Design review of a minibinder against human Norrin

Norrin is a secreted cystine-knot protein that activates Wnt signaling through Frizzled-4. Its sequence here is: KTDSSFIMDSDPRRCMRHHYVDSISHPLYKCSSKMVLLARCEGHCSQASRSEPLVSFSTVLKQPFRSSCHCCRPQTSKLKALRLRCSGGMRLTATYRYILSCHCEECNS

The site lies mostly along Norrin's beta strands, which offer backbone hydrogen bonds and hydrophobic patches bordered by basic side chains. All structures and outcomes described here are computed predictions; none is measured.

The starting binder, the first parent, has 73 residues: QYYVPPNVIDFAPDGAITRNERGEPVADASYRTKRIEPNPSGKILSEEELEAAEARMAAAGEDEDIFDVVEAQ

Here is the predicted structure of the unmutated complex.
Amino acid sequence: KTDSSFIMDSDPRRCMRHHYVDSISHPLYKCSSKMVLLARCEGHCSQASRSEPLVSFSTVLKQPFRSSCHCCRPQTSKLKALRLRCSGGMRLTATYRYILSCHCEECNS
Amino acid sequence: QYYVPPNVIDFAPDGAITRNERGEPVADASYRTKRIEPNPSGKILSEEELEAAEARMAAAGEDEDIFDVVEAQ
């Protein structure tokens, strides 16, 4: 059986989950902003997106240009809600997705 | 030209979560018509910065306004 560490060692820019801090506030109402830890998927999807066989015989000059596109996308996620306090005593709830894992998948519609 | 983080699905008044006819939370936020890329407030944290942020938020209880939402499947 193959060691899975080979995959991780070969491409530090591969599709991975990355964390960042952002502020959530309503785009129109004056609300107290809240800092939230979020995640997003970013990175290269290789191996399954070979350029050669599906590049088309008439456009063999082109390298991988998404003819069998693979995209770094969320694999699992959960929903979270954030309470915001806005002017006039109004309260809003922002619902957002928190990404738990990422993977490469075909970019078909 | 409003910026809303791409993970945001919707805003609802009075703390309500937007749900479809089946009671499931939905991504149907009319506020998401436009956003500017790259996300200017979304600097990616290093592993060290992430650990520090998680520790600060846990110690301070800053996520008291954040709740998990149960999804129907």
């Amino acid at each position: 059986k193959t060691d899975s560490s080979f995959i991780m060692d070969s491409d530090p820019r591969r599709c991975m989950r990355h964390h960042y801090v952002d502020s959530i506030s309503h785009p129109l109402y004056k609300c107290s902003s809240k800092m939230v830890l979020l995640a997003r998927c970013e990175g290269h999807c290789s191996q399954a997106s070979r350029s050669e066989p599906l590049v088309s015989f008439s456009t063999v000059l082109k390298q991988p240009f998404r003819s069998s596109c693979h995209c770094c996308r969320p694999q699992t996620s959960k929903l979270k809600a954030l309470r915001l306090r806005c002017s006039g005593g109004m309260r809003l709830t922002a619902t957002y997705r928190y990404i738990l894992s990422c993977h490469c998948e075909e970019c078909n519609s | 030209q409003y910026y809303v983080p791409p993970n945001v699905i919707d805003f609802a008044p009075d703390g309500a979560i937007t749900r479809n006819e089946r009671g499931e939370p939905v991504a149907d936020a009319s506020y998401r018509t436009k956003r500017i890329e790259p996300n200017p407030s979304g600097k990616i944290l290093s592993e060290e910065e992430l650990e520090a942020a998680e520790a600060r938020m846990a110690a301070a209880g800053e996520d008291e306004d954040i709740f998990d939402v149960v999804e129907a499947q």

Each variant is compared with its parent, the best design so far, and mutations carry forward only where stated. Residues belong to the binder unless assigned to Norrin or the target.

The first variant combines F11T and E71W. F11 rests against target S25, H26, P27, L84 and A94, and E71 against target L79. The calculation disfavors the pair. No reliable pose emerges, so the loss of aromatic packing is only a plausible cause.

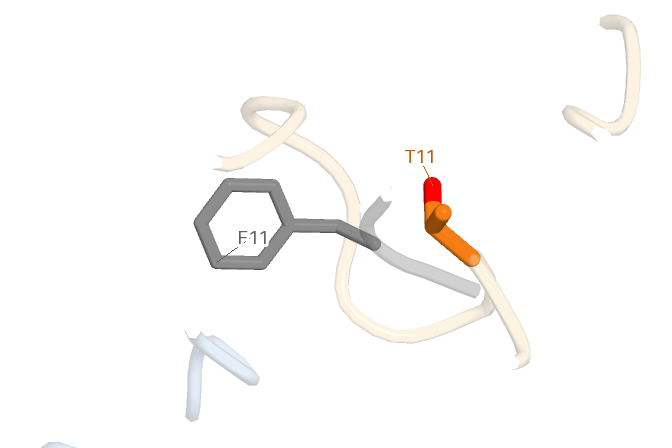
F11T, with the old binder laid onto the new pose and no target residue near enough to draw; close-ups show old side chains gray, new ones orange and target residues blue. Only one of the repeated predictions is pictured each time, with dashes for its possible hydrogen bonds; the text counts only contacts that most of the models share.

N39P changes a loop residue with no stable contact, and I66E a strand residue touching target L82. By the model, binding is about as likely as before. E66 still meets that leucine, perhaps through its methylene groups.

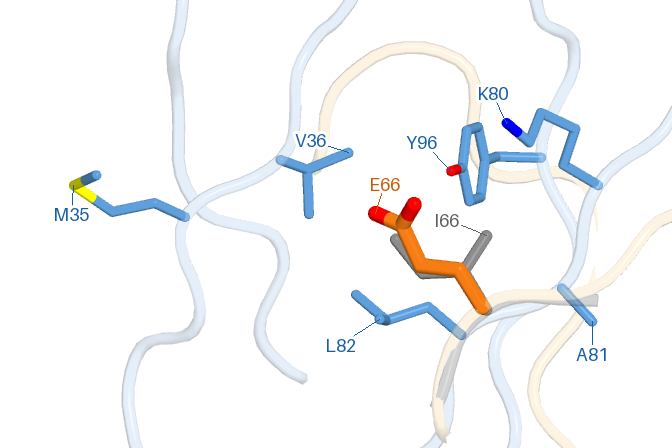
I66E with target M35, V36, K80, A81, L82 and Y96.

Next, I66E joins P5E and G42E. I66 touches target L82, P5 lies against target D22 and L38, and the G42 backbone hydrogen-bonds to target R40. This variant is less likely to bind, by the model. Its placement is too uncertain to show why.

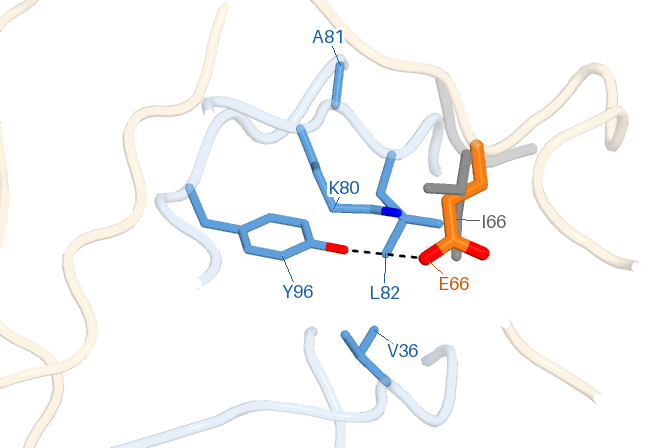
I66E with target V36, K80, A81, L82 and Y96.

I66V shortens the side chain on target L82, while V69I enlarges one on target L79, K80 and A81. The calculation shows no clear preference. V66 makes only glancing contacts and I69 additionally reaches target T95, so the changes may offset each other.

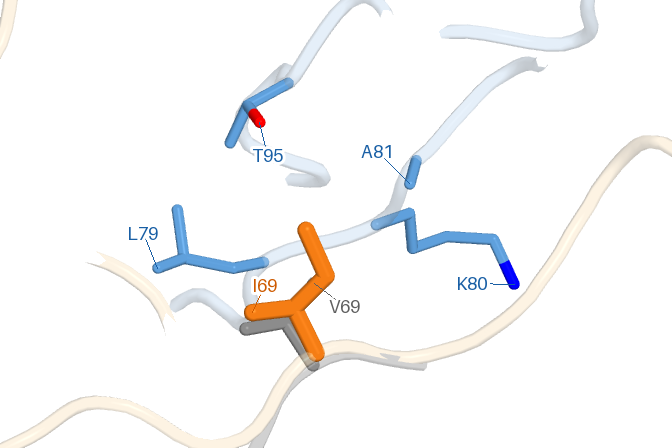
V69I beside target L79, K80, A81 and T95.

D10I alters a residue whose backbone pairs with target T95, and K43S one that grazes target H19, Y20 and V21. Predicted binding is about level with the parent's, although there is no dependable pose to interpret.

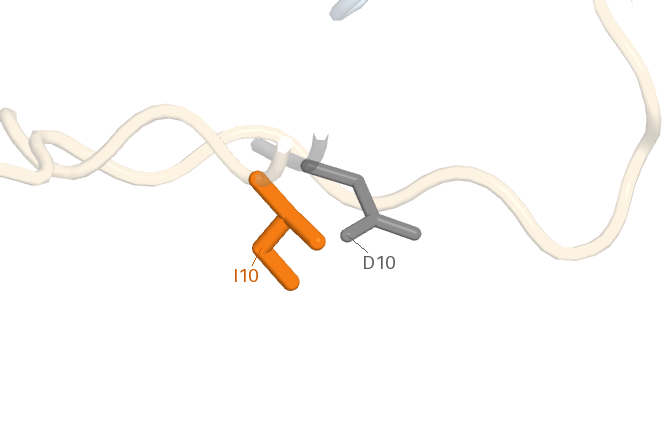
D10I, with no target residue near enough to draw.

P5E and G42E return with N7Q. In the parent, P5 touches target D22 and L38, G42 bonds to target R40, and N7 bonds to the backbone of target A39 and R97. The model finds binding about equally likely. Q7 keeps bonds to both partners, and E5 moves to target P74. Binder E42 forms a salt bridge with target R40 but approaches target D22, so attraction and repulsion may cancel.

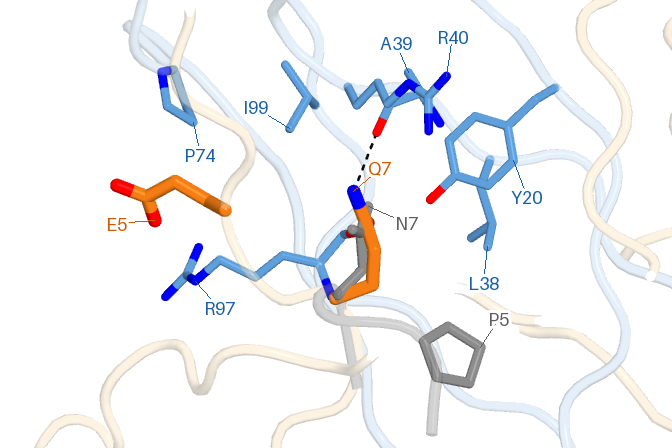
N7Q and P5E among target Y20, L38, A39, R40, P74 and R97.

V4Y replaces a contact with target P27, and N7V removes the amide that bonds to Norrin's backbone. The pair is neither favored nor disfavored by the calculation. The binder shifts, Y4 hydrogen-bonds to target E42, and V7 only brushes target Y20. New contacts near the binder's N terminus may compensate for those lost.

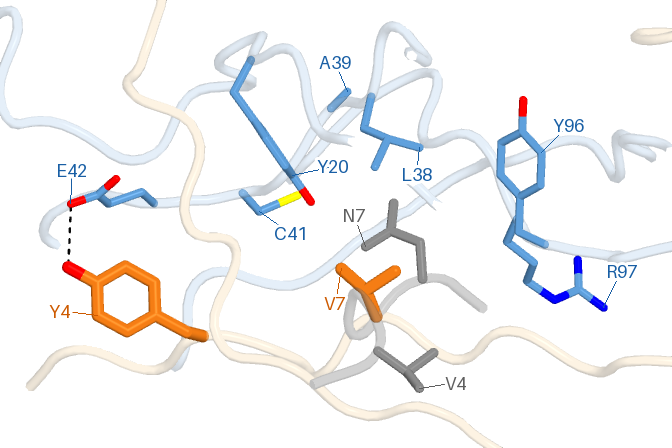
N7V and V4Y among target Y20, L38, A39, E42 and R97.

A16S, G42R and V69L come together. A16 skims target T93, G42 bonds to target R40, and V69 lies along target L79 to A81. The modelled likelihood of binding changes little, and the pose is too doubtful for assigning new contacts.

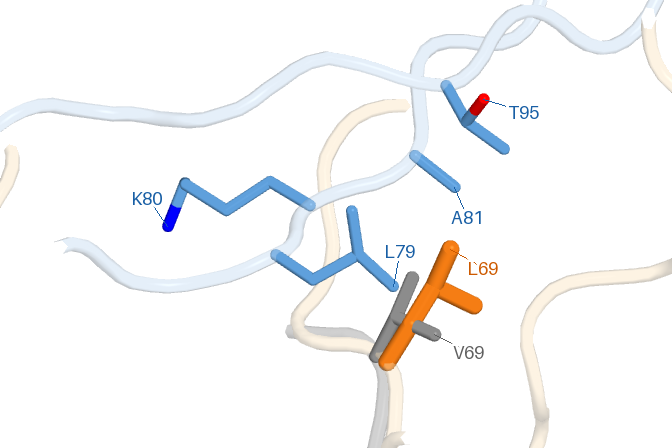
V69L with target L79, K80, A81 and T95.

N7Q is now paired with Y31A. N7 bonds to target A39 and R97, while Y31 has no lasting target contact. The calculation favors this variant, which becomes the parent. In a shifted pose, Q7 sits lightly against target R97, and I9, K34 and M57 gain packing on target I24, P27 and V36, respectively. The benefit may come from this reseating, but neither mutation can be credited alone.

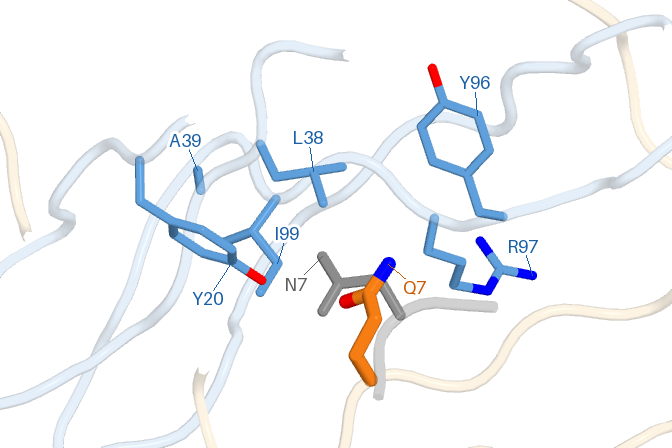
N7Q near target Y20, L38, A39, Y96, R97 and I99.

F11H changes the ring lying on target I24 to P27, L84 and A94, and E64I a residue that grazes target R83. By the model, the result is far less likely to bind. No trustworthy pose is available, but histidine may be too polar for this largely hydrophobic patch.

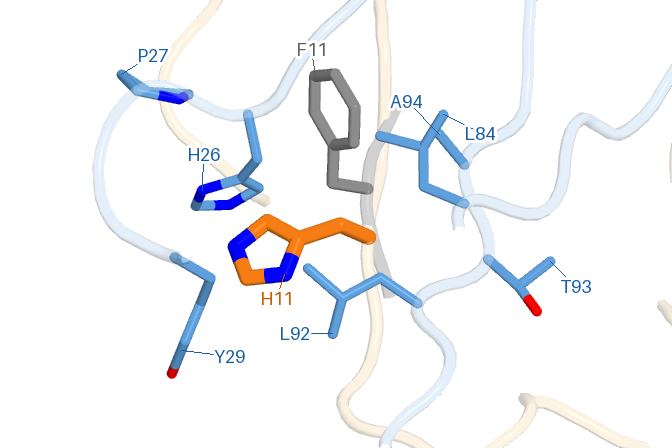
F11H with target H26, P27, Y29, L84 and A94.

K34Y and I66V replace a lysine touching target P27 and an isoleucine touching target V36 and L82. The model rates this variant more likely to bind, and both mutations carry forward. Y34 spreads over target H26, P27 and L28, while V66 makes only light contact. A ring against this proline-containing loop is a plausible source of the gain, though K34Y is not tested alone.

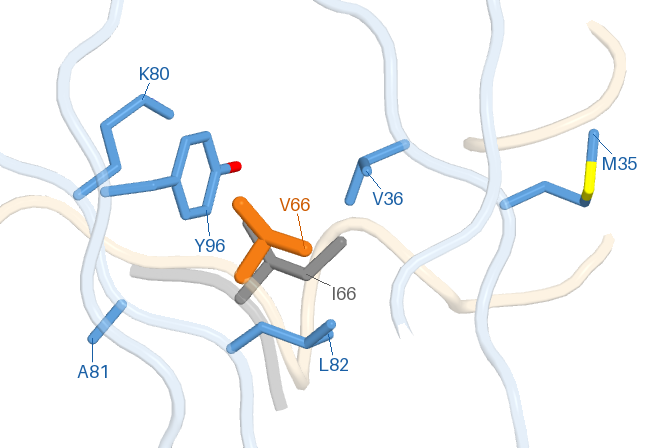
I66V beside target M35, V36, K80, A81, L82 and Y96.

D10E, G42E and M57F follow. The D10 and G42 backbones bond to target T95 and R40, respectively, and M57, in the helix, covers target V21, M35, V36 and L37. The calculation strongly disfavors the set. F57 keeps only target V36 and L37, binder E42 nears target D22, and F11 loses several contacts. Poorer packing and charge repulsion could both contribute.

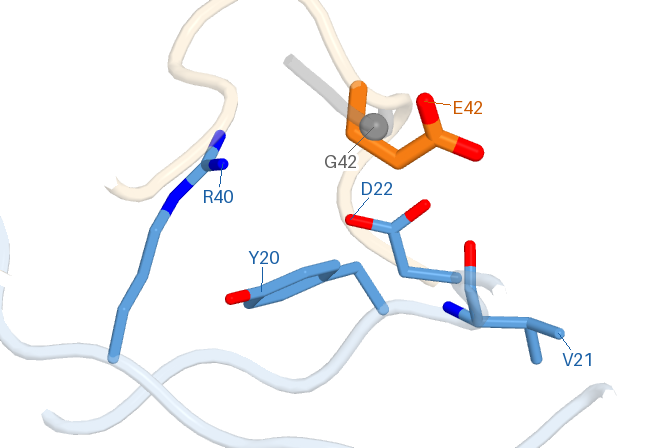
G42E with target Y20, V21, D22 and R40.

M57F, on the same hydrophobic patch, next accompanies S41P and V66E. S41 lightly touches target D22, and V66 the surface around target L82. Binding is much less likely, by the model. P41 meets target R40, E66 meets target L82, and F57 retains methionine's partners. These contacts do not explain the drop, though I9 also loses its packing on target I24.

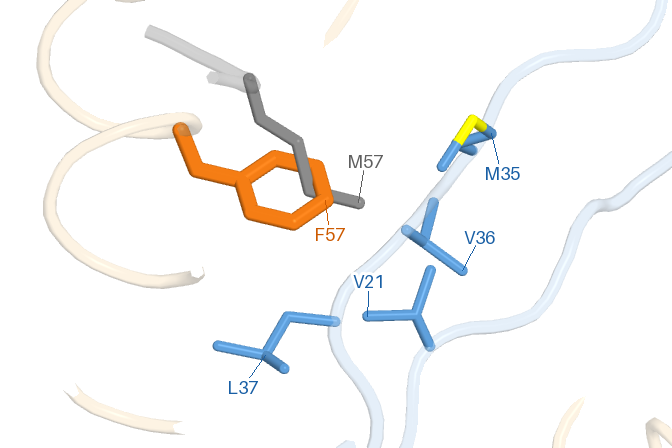
M57F against target V21, M35, V36 and L37.

Another variant carries R35E, G42K and V69L. R35 has no consistent target contact, G42 bonds to target R40, and V69 rests on target L79 and K80. The combination is heavily disfavored by the calculation, even though K42 forms a salt bridge with target D22 and L69 adds target A81 and T95. Both I9 and F11 lose target I24, which may outweigh those gains.

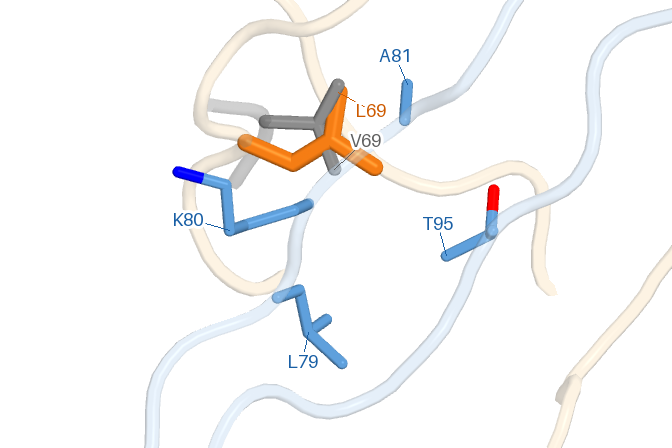
V69L alongside target L79, K80, A81 and T95.

F11Y adds a hydroxyl to the ring contacting target I24, S25, H26, L84 and A94, while E62V changes a residue skimming target M35. The model makes this variant far less likely to bind. Y11 hydrogen-bonds to the backbone of target S25 and touches target P27, but leaves target I24 and L84. The polar bond seems a poor exchange for hydrophobic packing.

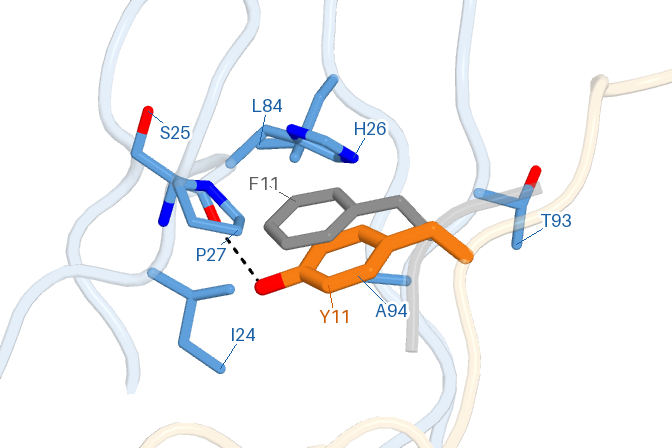
F11Y among target I24, S25, H26, P27, L84 and A94.

D10Y and V69L alter residues whose backbones pair with target T95 and L79, respectively. The calculation disfavors them by a wide margin. Both pairings survive and both new side chains lean on target T95, but F11 loses target I24 and S25. The added bulk may unseat the neighboring interface.

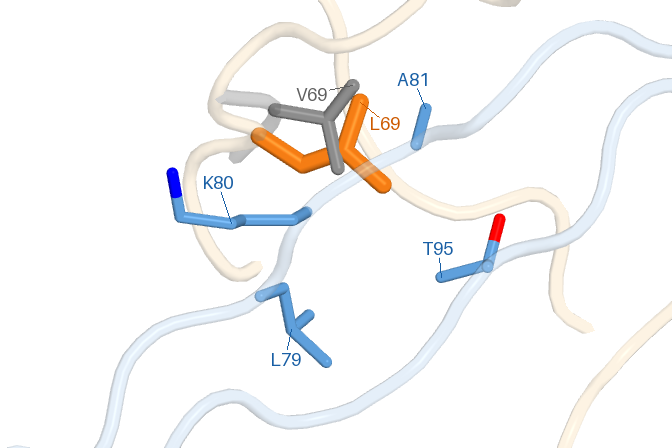
V69L near target L79, K80, A81 and T95.

N39R and V66W enlarge residues in slight contact with target D22 and the target L82 region, respectively. Predicted binding is essentially unchanged. R39 finds no stable partner, while W66 lies on target K34, V36 and L82, suggesting room there but little reward for filling it.

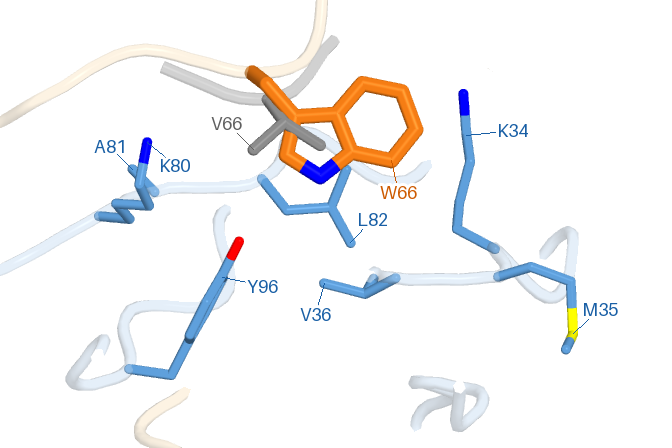
V66W with target K34, M35, V36, L82 and Y96.

A12L, G42E and E54R span a strand, a loop and the helix. A12 pairs with the backbone of target T93, G42 bonds to target R40, and E54 grazes target L37. This variant is more likely to bind, by the model, and its mutations are kept. L12 retains the pairing and adds packing on target T95, R54 settles against target L37, and binder E42 only brushes target R40. The added packing may explain the gain, but no mutation is isolated.

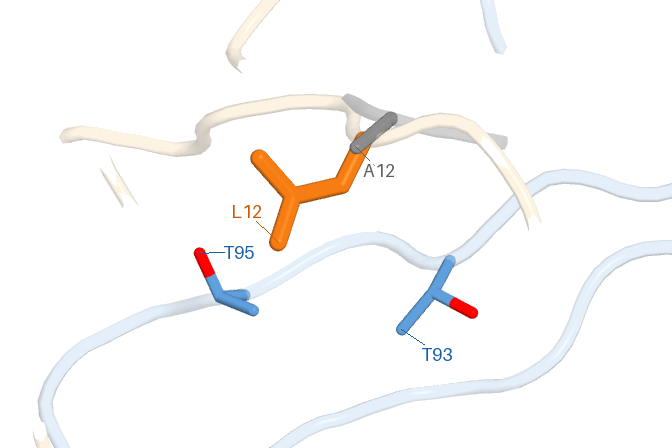
A12L beside target T93 and T95.

That variant is the best overall, and the calculation strongly favors it over the start. It carries N7Q, A12L, Y31A, K34Y, G42E, E54R and I66V, and its interface is confidently predicted. Its sequence is: QYYVPPQVIDFLPDGAITRNERGEPVADASARTYRIEPNPSEKILSEEELEAARARMAAAGEDEDVFDVVEAQ

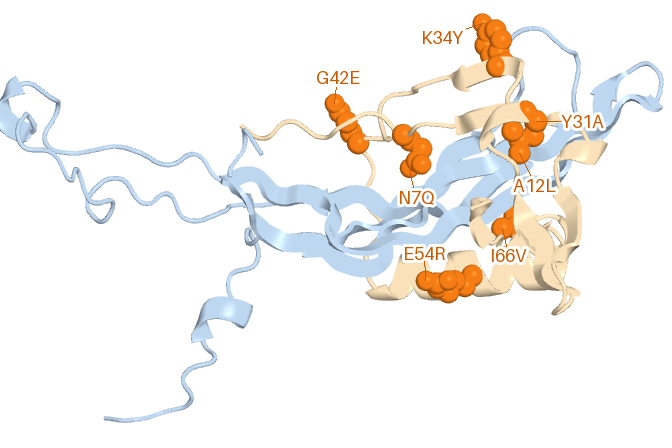
The final complex, with Norrin pale blue, the binder pale orange and side chains that differ from the start as orange spheres.

The predictions favor a binder that pairs with Norrin's exposed backbone: D10 and L12 with target T95 and T93, L45 with target H19, and D65, F67 and V69 with target R83, A81 and L79. Around this frame they favor phenylalanine at 11, reaching target I24 and L84, and flexible methionine at 57, on target V21, M35 and V36. The best design also places an aromatic ring at 34 on the target's P27 loop, leucine at 12 on target T95, and a long side chain at 54 on target L37. Acidic residues at 14, 65, 68 and 71 meet Norrin's lysines and arginines.

By the same predictions, smaller or more polar residues at 11 and phenylalanine at 57 are best avoided, and leucine at 69 never appears in a favored variant, although all were tested alongside other mutations. Positions 7 and 66 look tolerant, and glutamate at 42 appears in favored and disfavored variants alike. A new salt bridge or hydrogen bond is not expected to help if I9 or F11 loses its hydrophobic packing in the process.